Client: The target is the FKBP-type peptidyl-prolyl cis-trans isomerase from Marinagarivorans algicola: MTTHQYLLTLFGLIALTGCVSHPIANPTHQNQDAKTNLAFAEQYLAGVKLQPGTQVTDSGLAYRVLKTGYGCKPTADSDITIYYQAQLADGMKVVDSSYLRGRPDTYPLNQMIAAWREALPMMAEGSSWELYVPPHLAYGSQGAGRAIPPNAAMAFRIELLKAGTCAMQFKRG

The starting nanobody, numbered sequentially along its chain, is: QVQLQESGGGLVQPGGSLRLSCAASGSISGIIEIGWYRQPPGKQREWVATIDRDGDLDYADSVKGRFAISRDNAKNTVYLQMNDLKPEDTAVYYCNALRGLMQSWGQGTQVTVSS

Backbone model:
């Protein structure tokens, strides 16, 4: 049973090993997943940037303002209180949702992913944003355990309930 | 937030066994998964094993068949049973919890496999 001809014709089927087994999956499969995920992420971000109302920062973060807020904005060291939903962009799989838990969560902003550390200080208390996040502003090529694959783009819905320690925009004179 | 405390590290001979514990406290509601990572001397931290909130398990190829992750929900503790230890398993082992978007890390416990 020779598989080298089938490798050329059908999905690169396992080549007959000169000494041993049929181990083509793990390293090649990981590379294909990482490359495939990155390509999807680039295509996803390119698509969301075409939607009306989408804004893009210099880092590549894309977002839309769903509801404006009028409160102060968090600082880098604030403990923020939010409702959120986190999804993988590919297939929109929900990774986590405070809405499903039925209560908000409070997080120290300086310990969150780069996208949140950038976006939250731009959000006024009371606002709701949608974030469209390239992998390098989330979990990058490493991902996170099982929940976040390598090079995953992510989408977030964030409602900022409490900004915590807030930045003063201007002093009153 | 989530506080994690590892224990159970030590010095063991090749072929020996250790069981690591990771006790979680604080804001543990909403944890998506808990995992073990290790940092060998002079190398980057690498993933070892994960147990998610549904009880699904996953392992790095280098430890499959030798390590087993498990959880005791009553004690909010995750265990890593390490069998057939090899010198290359020498590392500081860290517990990690993913809650929402935040990863929390323990302080680590040293595992040394040496004759």
């Amino acid at each position: 049973m020779t598989t080298h001809q089938y490798l050329l014709t059908l999905f690169g089927l396992i080549a007959l090993t000169g000494c041993v087994s049929h181990p083509i999956a793990n390293p090649t499969h990981q590379n294909q997943d990482a490359k495939t995920n990155l390509a999807f992420a680039e295509q996803y971000l390119a698509g969301v940037k075409l939607q009306p109302g989408t804004q893009v920062t210099d880092s590549g973060l894309a977002y839309r303002v769903l509801k404006t807020g009028y409160g102060c904005k968090p600082t880098a060291d604030s403990d923020i209180t939010i409702y959120y939903q986190a999804q993988l962009a590919d297939g929109m799989k929900v990774v986590d949702s405070s809405y499903l838990r039925g209560r908000p969560d409070t997080y120290p902003l300086n310990q969150m992913i780069a996208a949140w550390r950038e976006a939250l200080p731009m959000m006024a208390e009371g606002s709701s944003w949608e974030l469209y996040v390239p992998p390098h502003l989330a979990y990058g090529s490493q991902g996170a355990g099982r929940a976040i694959p390598p090079n995953a783009a992510m989408a977030f819905r964030i409602e900022l309930l409490k900004a915590g320690t807030c930045a003063m925009q201007f002093k009153r004179g | 937030q989530v506080q994690l405390q590892e224990s159970g590290g030590g010095l063991v001979q090749p072929g020996g066994s250790l069981r690591l514990s990771c006790a979680a406290s604080g804001s543990i509601s909403g944890i998506i998964e808990i995992g073990w990572y290790r940092q060998p001397p002079g190398k980057q931290r690498e993933w070892v094993a994960t147990i998610d909130r549904d009880g699904d398990l996953d392992y790095a190829d280098s430890v499959k068949g030798r390590f087993a992750i498990s959880r005791d929900n009553a004690k909010n503790t995750v265990y890593l049973q390490m069998n057939d230890l090899k010198p290359e398993d020498t590392a500081v082992y860290y517990c990690n919890a993913l809650r929402g978007l935040m990863q929390s890390w323990g302080q680590g416990t040293q595992v040394t496999v040496s004759s």

Consultant: Every structure and binding change here is a computed prediction, not a measurement.

Client: The first mutant has R99G and L101P in the binder's CDR3. R99 grazes target D105 and Y107, while L101 rests on target A86 and F156 and hydrogen-bonds through its backbone to Y139. How does its affinity compare with the starting design's?

Consultant: It is predicted to fall short. P101 meets target Y84, M112 and W116 and bonds backbone to backbone with I113. Binder G100 takes over the bond to target Y139, but binder Q103 leaves that ring. Neither mutation can be blamed alone.

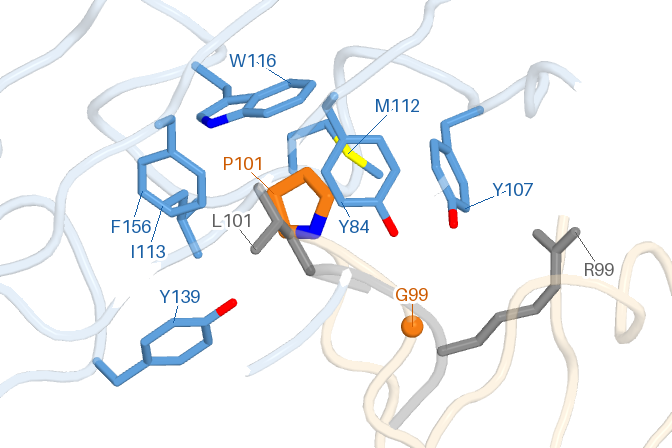
L101P and R99G near target Y84, I113 and W116, with old side chains gray, new ones orange and target residues blue. In every panel, a dashed line is a polar contact in that particular model; only those that persist from model to model count as bonds in the text.

Client: Binder I32 touches target D96, and binder M102 lies against target P108, Q111 and M112. Are I32V and M102W likely to make it stickier?

Consultant: No, likely less sticky in the model. Both new residues keep the same partners, so the bigger ring seems to add little. Elsewhere, binder D52 and D56 lose their salt bridges to target R146.

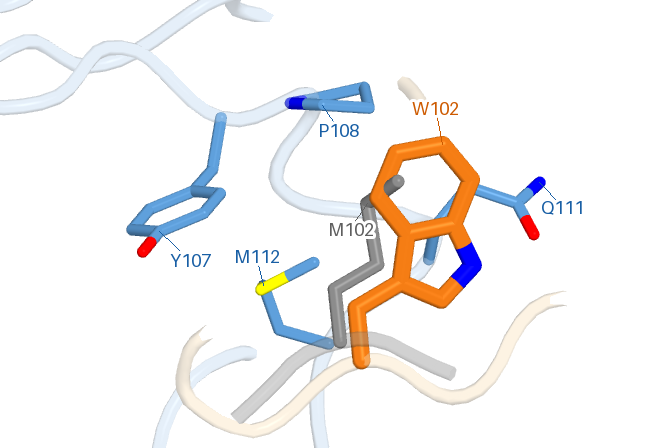
M102W beside target Y107, P108, Q111 and M112.

Client: Does R99Y alone, replacing the arginine that skims target D105 and Y107, improve complementarity?

Consultant: No, predicted binding is about unchanged, and the starting design stays. Y99 finds no lasting partner, suggesting that this side chain matters little in this pose.

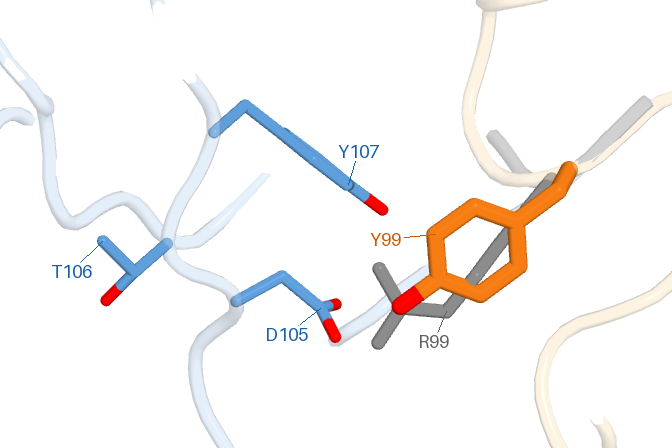
R99Y near target D105, T106 and Y107.

Client: In the binder's CDR2, D58 leans on target R146. How does D58W compare with the start?

Consultant: It is predicted to outperform it and becomes the current lead. The binder repositions, with W58 against target A25, N26 and R146, and binder W47 also reaching R146. The salt bridges from binder D52 and D56 disappear. Aromatic rings suit arginine's flat, charged end, which, with the wider contact, may outweigh that loss.

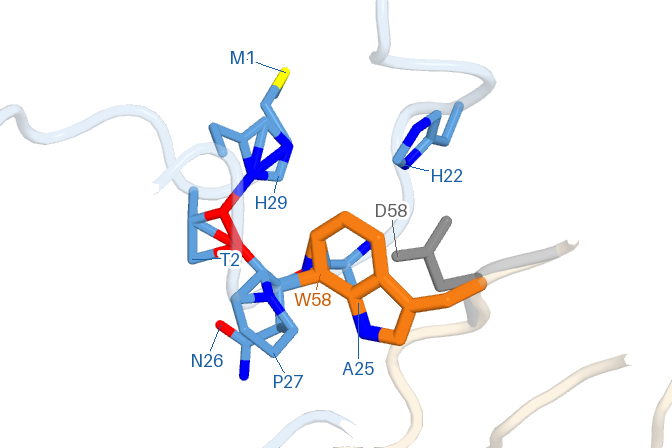
D58W near target A25, N26 and P27, with the old binder laid onto the new pose.

Client: Binder G30 brushes target R101, and binder D56 now has no stable partner. Binder E33 touches target G145 and hydrogen-bonds to the backbone of R146 and A147. Would G30Q, E33T and D56M make the current lead stickier?

Consultant: No, it is expected to be far less sticky. In an altered pose, Q30 bonds to target D105, M56 stays unengaged, and T33 merely rests on target A147. Threonine may be too short to keep glutamate's bonds to that loop, though its effect isn't isolated.

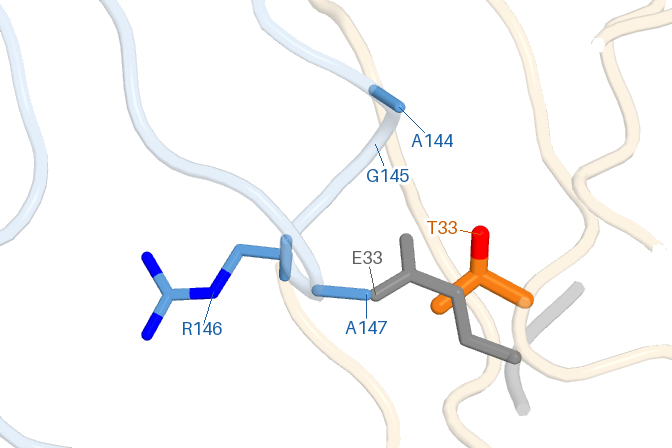
E33T beside target A144, G145, R146 and A147.

Client: Do S29W, E33Q and W58S improve the fit? Binder S29 bonds to target R103, E33 holds that same loop, and W58 covers target A25, N26 and R146.

Consultant: No, computed binding worsens. W29 lies on target R101 and R103, and Q33 still bonds to the loop backbone. S58 bonds to target R146 but gives up A25 and N26, while binder W47 and T50 leave R146. Thinner packing around that arginine may contribute.

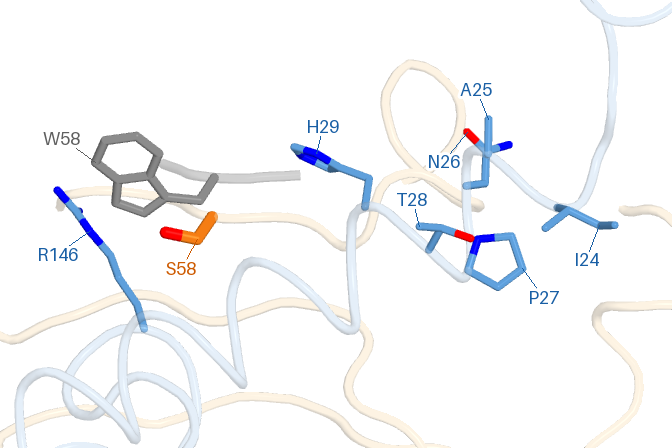
W58S with target A25, N26 and R146.

Client: Besides W58's contacts, binder L101 touches target M112, W116 and F156 and bonds to Y139, and binder Q103 touches target A144. How does a mutant with W58Y, L101I and Q103F compare with the current lead?

Consultant: It is predicted to fall far short. The model cannot place it reliably on the target, so there are no contacts to explain why.

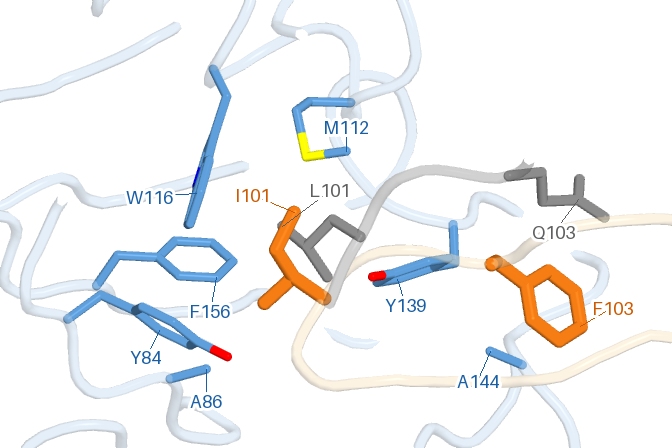
L101I and Q103F with target M112, W116, A144 and F156.

Client: Binder D56 is unengaged, and binder L98 sits on target A144. Are D56V and L98M likely to add stickiness?

Consultant: No, the prediction is less sticky. V56 remains free, while M98 reaches target A147 and I148 as well as A144. Those added contacts don't explain the decline.

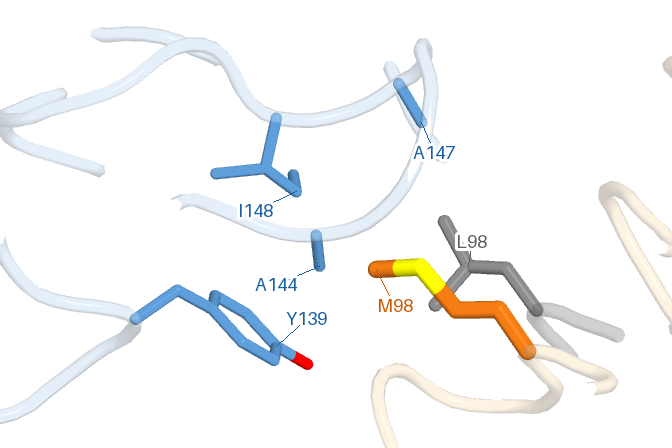
L98M among target Y139, A144, A147 and I148.

Client: In the current lead, R99 forms a salt bridge with target D105. Does R99Q improve complementarity?

Consultant: No, modelled binding is essentially unchanged. Q99 has no regular partner, and binder W58 slips off target A25. The bridge seems dispensable, perhaps because water competes for those charges.

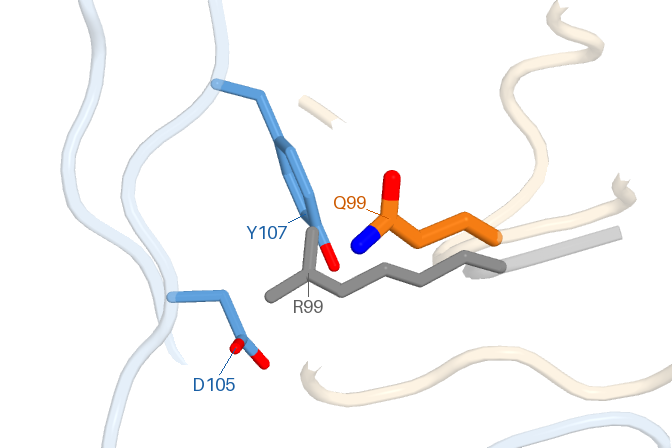
R99Q near target D105 and Y107.

Client: How does a mutant with T50L and R99P compare? Binder T50 touches target R146, and R99 has that bridge to target D105.

Consultant: Its predicted affinity falls far below the current lead's. L50 meets target G145 and R146, and P99 meets target V95. The binder moves, and its R53 loses a bond to the V95 backbone. Proline restricts the backbone and might distort CDR3, but leucine could share the blame.

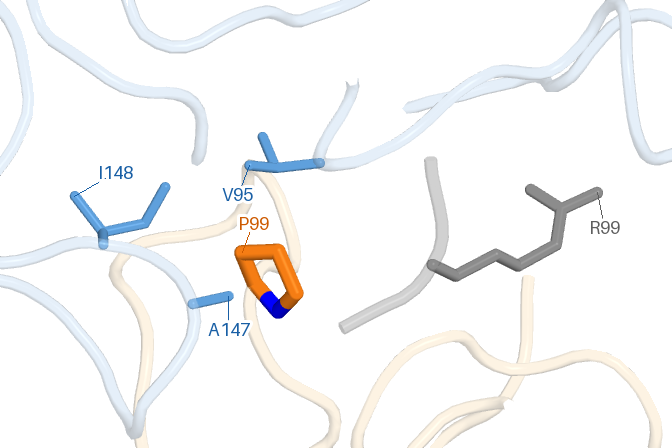
R99P near target V95, A147 and I148, with the old binder laid onto the new pose.

Client: Binder D56 still touches nothing consistently. Is D56E likely to be stickier?

Consultant: No, likely unchanged by this prediction. The longer acid also finds no partner, so the position appears to lie outside this interface.

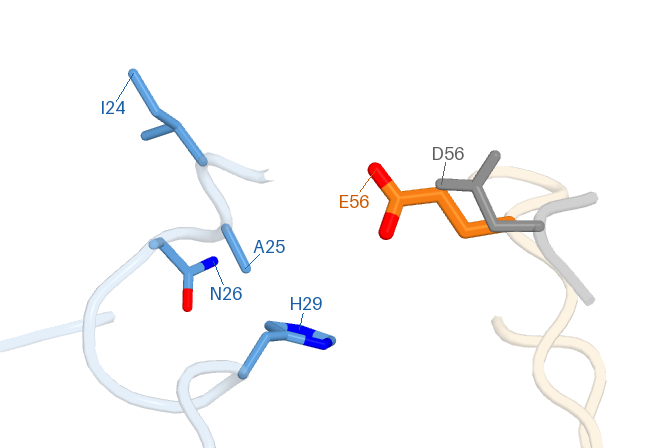
D56E with target I24, A25, N26 and H29.

Client: Binder G100 lightly contacts target Y84, D96 and Y107, and binder Q103 rests on target A144. Do G100I and Q103F improve the fit?

Consultant: No, predicted binding worsens sharply, and no dependable pose emerges. Isoleucine may crowd the space glycine occupies. However, Q103F appears in both mutants that cannot be placed, so it is also suspect.

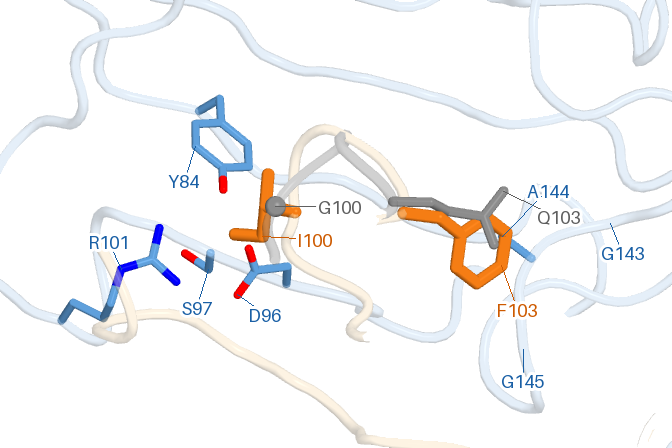
G100I and Q103F near target Y84, D96 and A144, with the mutant laid onto the earlier design's pose.

Client: Binder T50 touches target R146, G100 has those same faint contacts, and binder M102 lies on target Y107, Q111 and M112. How do T50I, G100S and M102Y together compare with the current lead?

Consultant: They outperform it in predicted affinity, so all three join D58W in the current lead. In the new pose, I50 rests on target G145, and S100 skims a largely hydrophobic pocket that includes target Y84, V95, I113 and F156. Y102 keeps methionine's partners and adds a bond from its backbone to target Y139. Binder S29 gains bonds to target R101, D105 and Y107. A small residue in the pocket and a ring beside it plausibly fit well, but the credit cannot be divided.

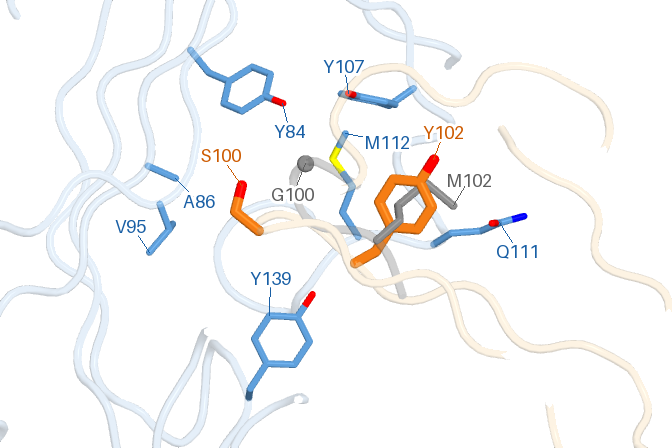
M102Y and G100S with target Y84, Y107, M112 and Y139.

Client: Binder R99 now lies against target Y107, with its backbone bonded to target Y139. Would R99Q make this version stickier?

Consultant: No, it is expected to be less sticky. Q99 loses both contacts, the binder resettles, and its S29 drops the new bonds. A previously harmless mutation now has a cost, probably because arginine has a different job in this pose.

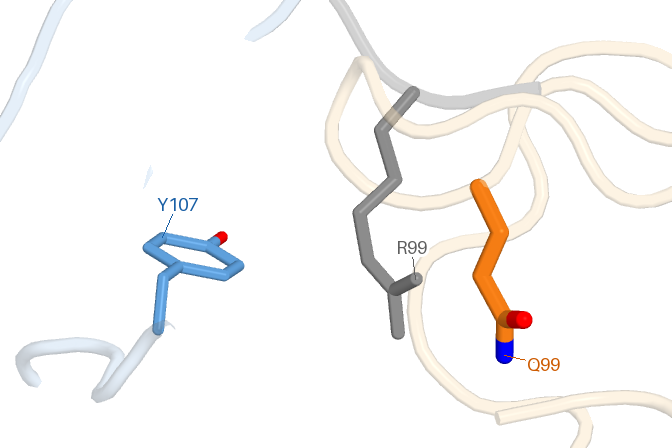
R99Q beside target Y107.

Client: Binder Y102 touches target Y107, Q111 and M112, and both it and binder Q103 engage target Y139. Do Y102H and Q103I improve complementarity?

Consultant: No, computed binding becomes much worse. I103 touches target Y139 and A144, but H102 retains only target Q111, and the pose changes. The smaller, more polar ring may cover Y107 and M112 poorly, although losing the glutamine could matter too.

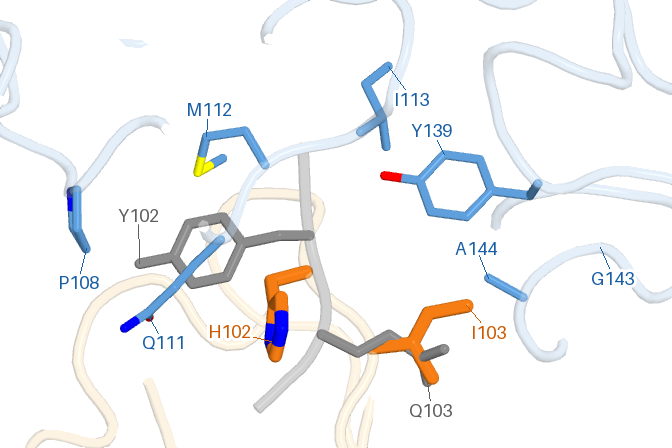
Y102H and Q103I with target Q111, M112, Y139 and A144.

Client: How does R99Y compare with the current lead, given the arginine's contacts with target Y107 and Y139?

Consultant: It is predicted to fall short. Y99 keeps the backbone bond to Y139 but not the packing against Y107. Glutamine loses that packing too, which suggests that arginine's long side chain helps hold this pose.

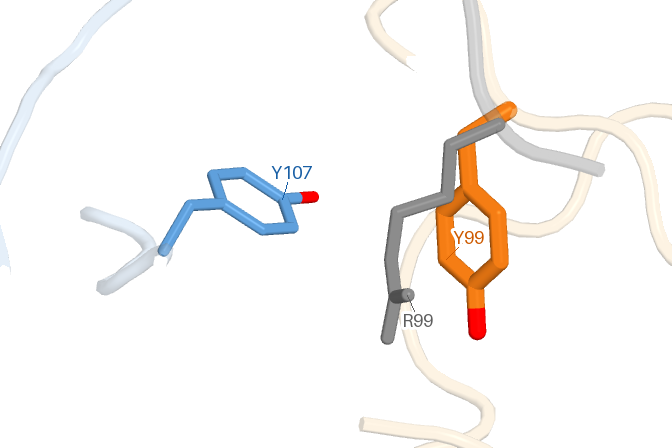
R99Y beside target Y107.

Client: Binder I32 touches target D96. Binder L101 sits among target Y84, Y107, W116 and F156, with a backbone bond to I113. Are I32V and L101P likely to make the binder stickier?

Consultant: Yes, likely stickier in the model, and both enter the current lead. V32 touches target V95 as well as D96. P101 keeps the I113 bond and nestles against target Y84, Y107, M112 and W116. As the pose adjusts, binder S100 bonds to target D96 and binder L98 reaches target I148. Binder S29's bonds go, so they seem inessential.

Proline's compact ring may suit this aromatic pocket and steady the loop. Each mutation appears in an earlier losing mutant, so the accompanying residues seem to matter.

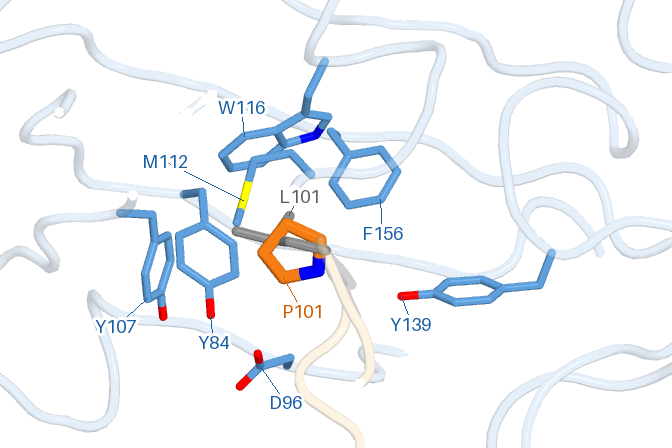
L101P among target Y84, Y107, M112 and W116.

Client: Binder R53 bonds to the backbone of target V95 and forms a salt bridge with D96, while binder R99 engages target Y107 and Y139. Both sit near the like charge of target R101. Do R53H and R99W improve complementarity?

Consultant: No, predicted binding worsens. H53 makes no lasting contact, and W99 keeps only the backbone bond to target Y139. The lost contacts apparently outweigh any relief from repulsion.

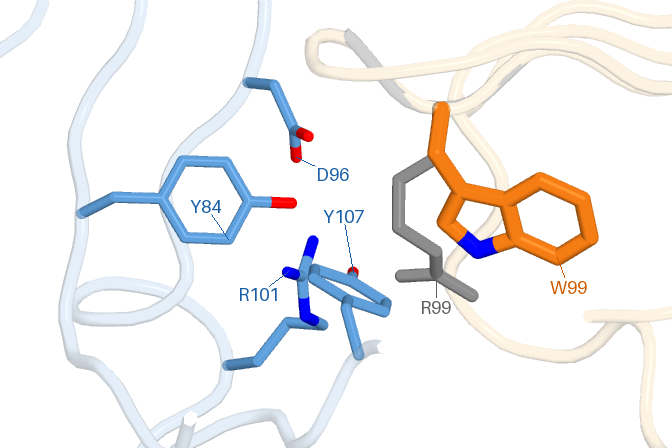
R99W with target Y84, D96, R101 and Y107.

Client: Which design comes out best overall?

Consultant: The one carrying I32V, T50I, D58W, G100S, L101P and M102Y. It is predicted to bind far better than the start, with a confidently modelled interface: QVQLQESGGGLVQPGGSLRLSCAASGSISGIVEIGWYRQPPGKQREWVAIIDRDGDLWYADSVKGRFAISRDNAKNTVYLQMNDLKPEDTAVYYCNALRSPYQSWGQGTQVTVSS

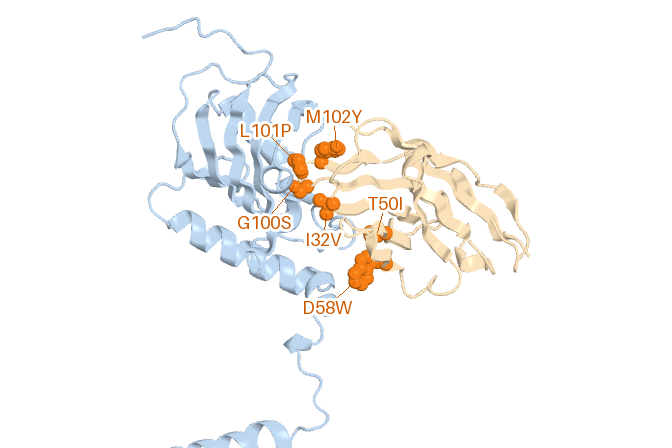
The whole final complex, with the target pale blue, the binder pale orange and side chains that differ from the start as orange spheres.

Client: What does this target want from a binder?

Consultant: The predictions favor a CDR3 that fits the target's aromatic pocket and offers backbone hydrogen bonds to its Y139 and I113. That means a small polar S100 by target D96, a compact P101 against target Y84 and W116, and an aromatic Y102 over target Y107 and M112, though each arrives with other mutations. Single mutations support arginine at binder position 99 once it lies against target Y107.

At the target's G145 to A147 loop, they favor a backbone hydrogen-bond partner like binder E33 and hydrophobic cover from binder W47, I50 and W58. D58W is the only predicted gain traced to one mutation. At target V95 and D96, the favored design pairs a small hydrophobic V32 with a positive R53.

The predictions argue against proline at binder position 99, large hydrophobic residues at 100 or 103, and shorter side chains at 33, 58 or 102, although those warnings all come from combined mutations. Changes at binder position 56 show no benefit, and a mutation's effect is worth reassessing whenever the pose moves.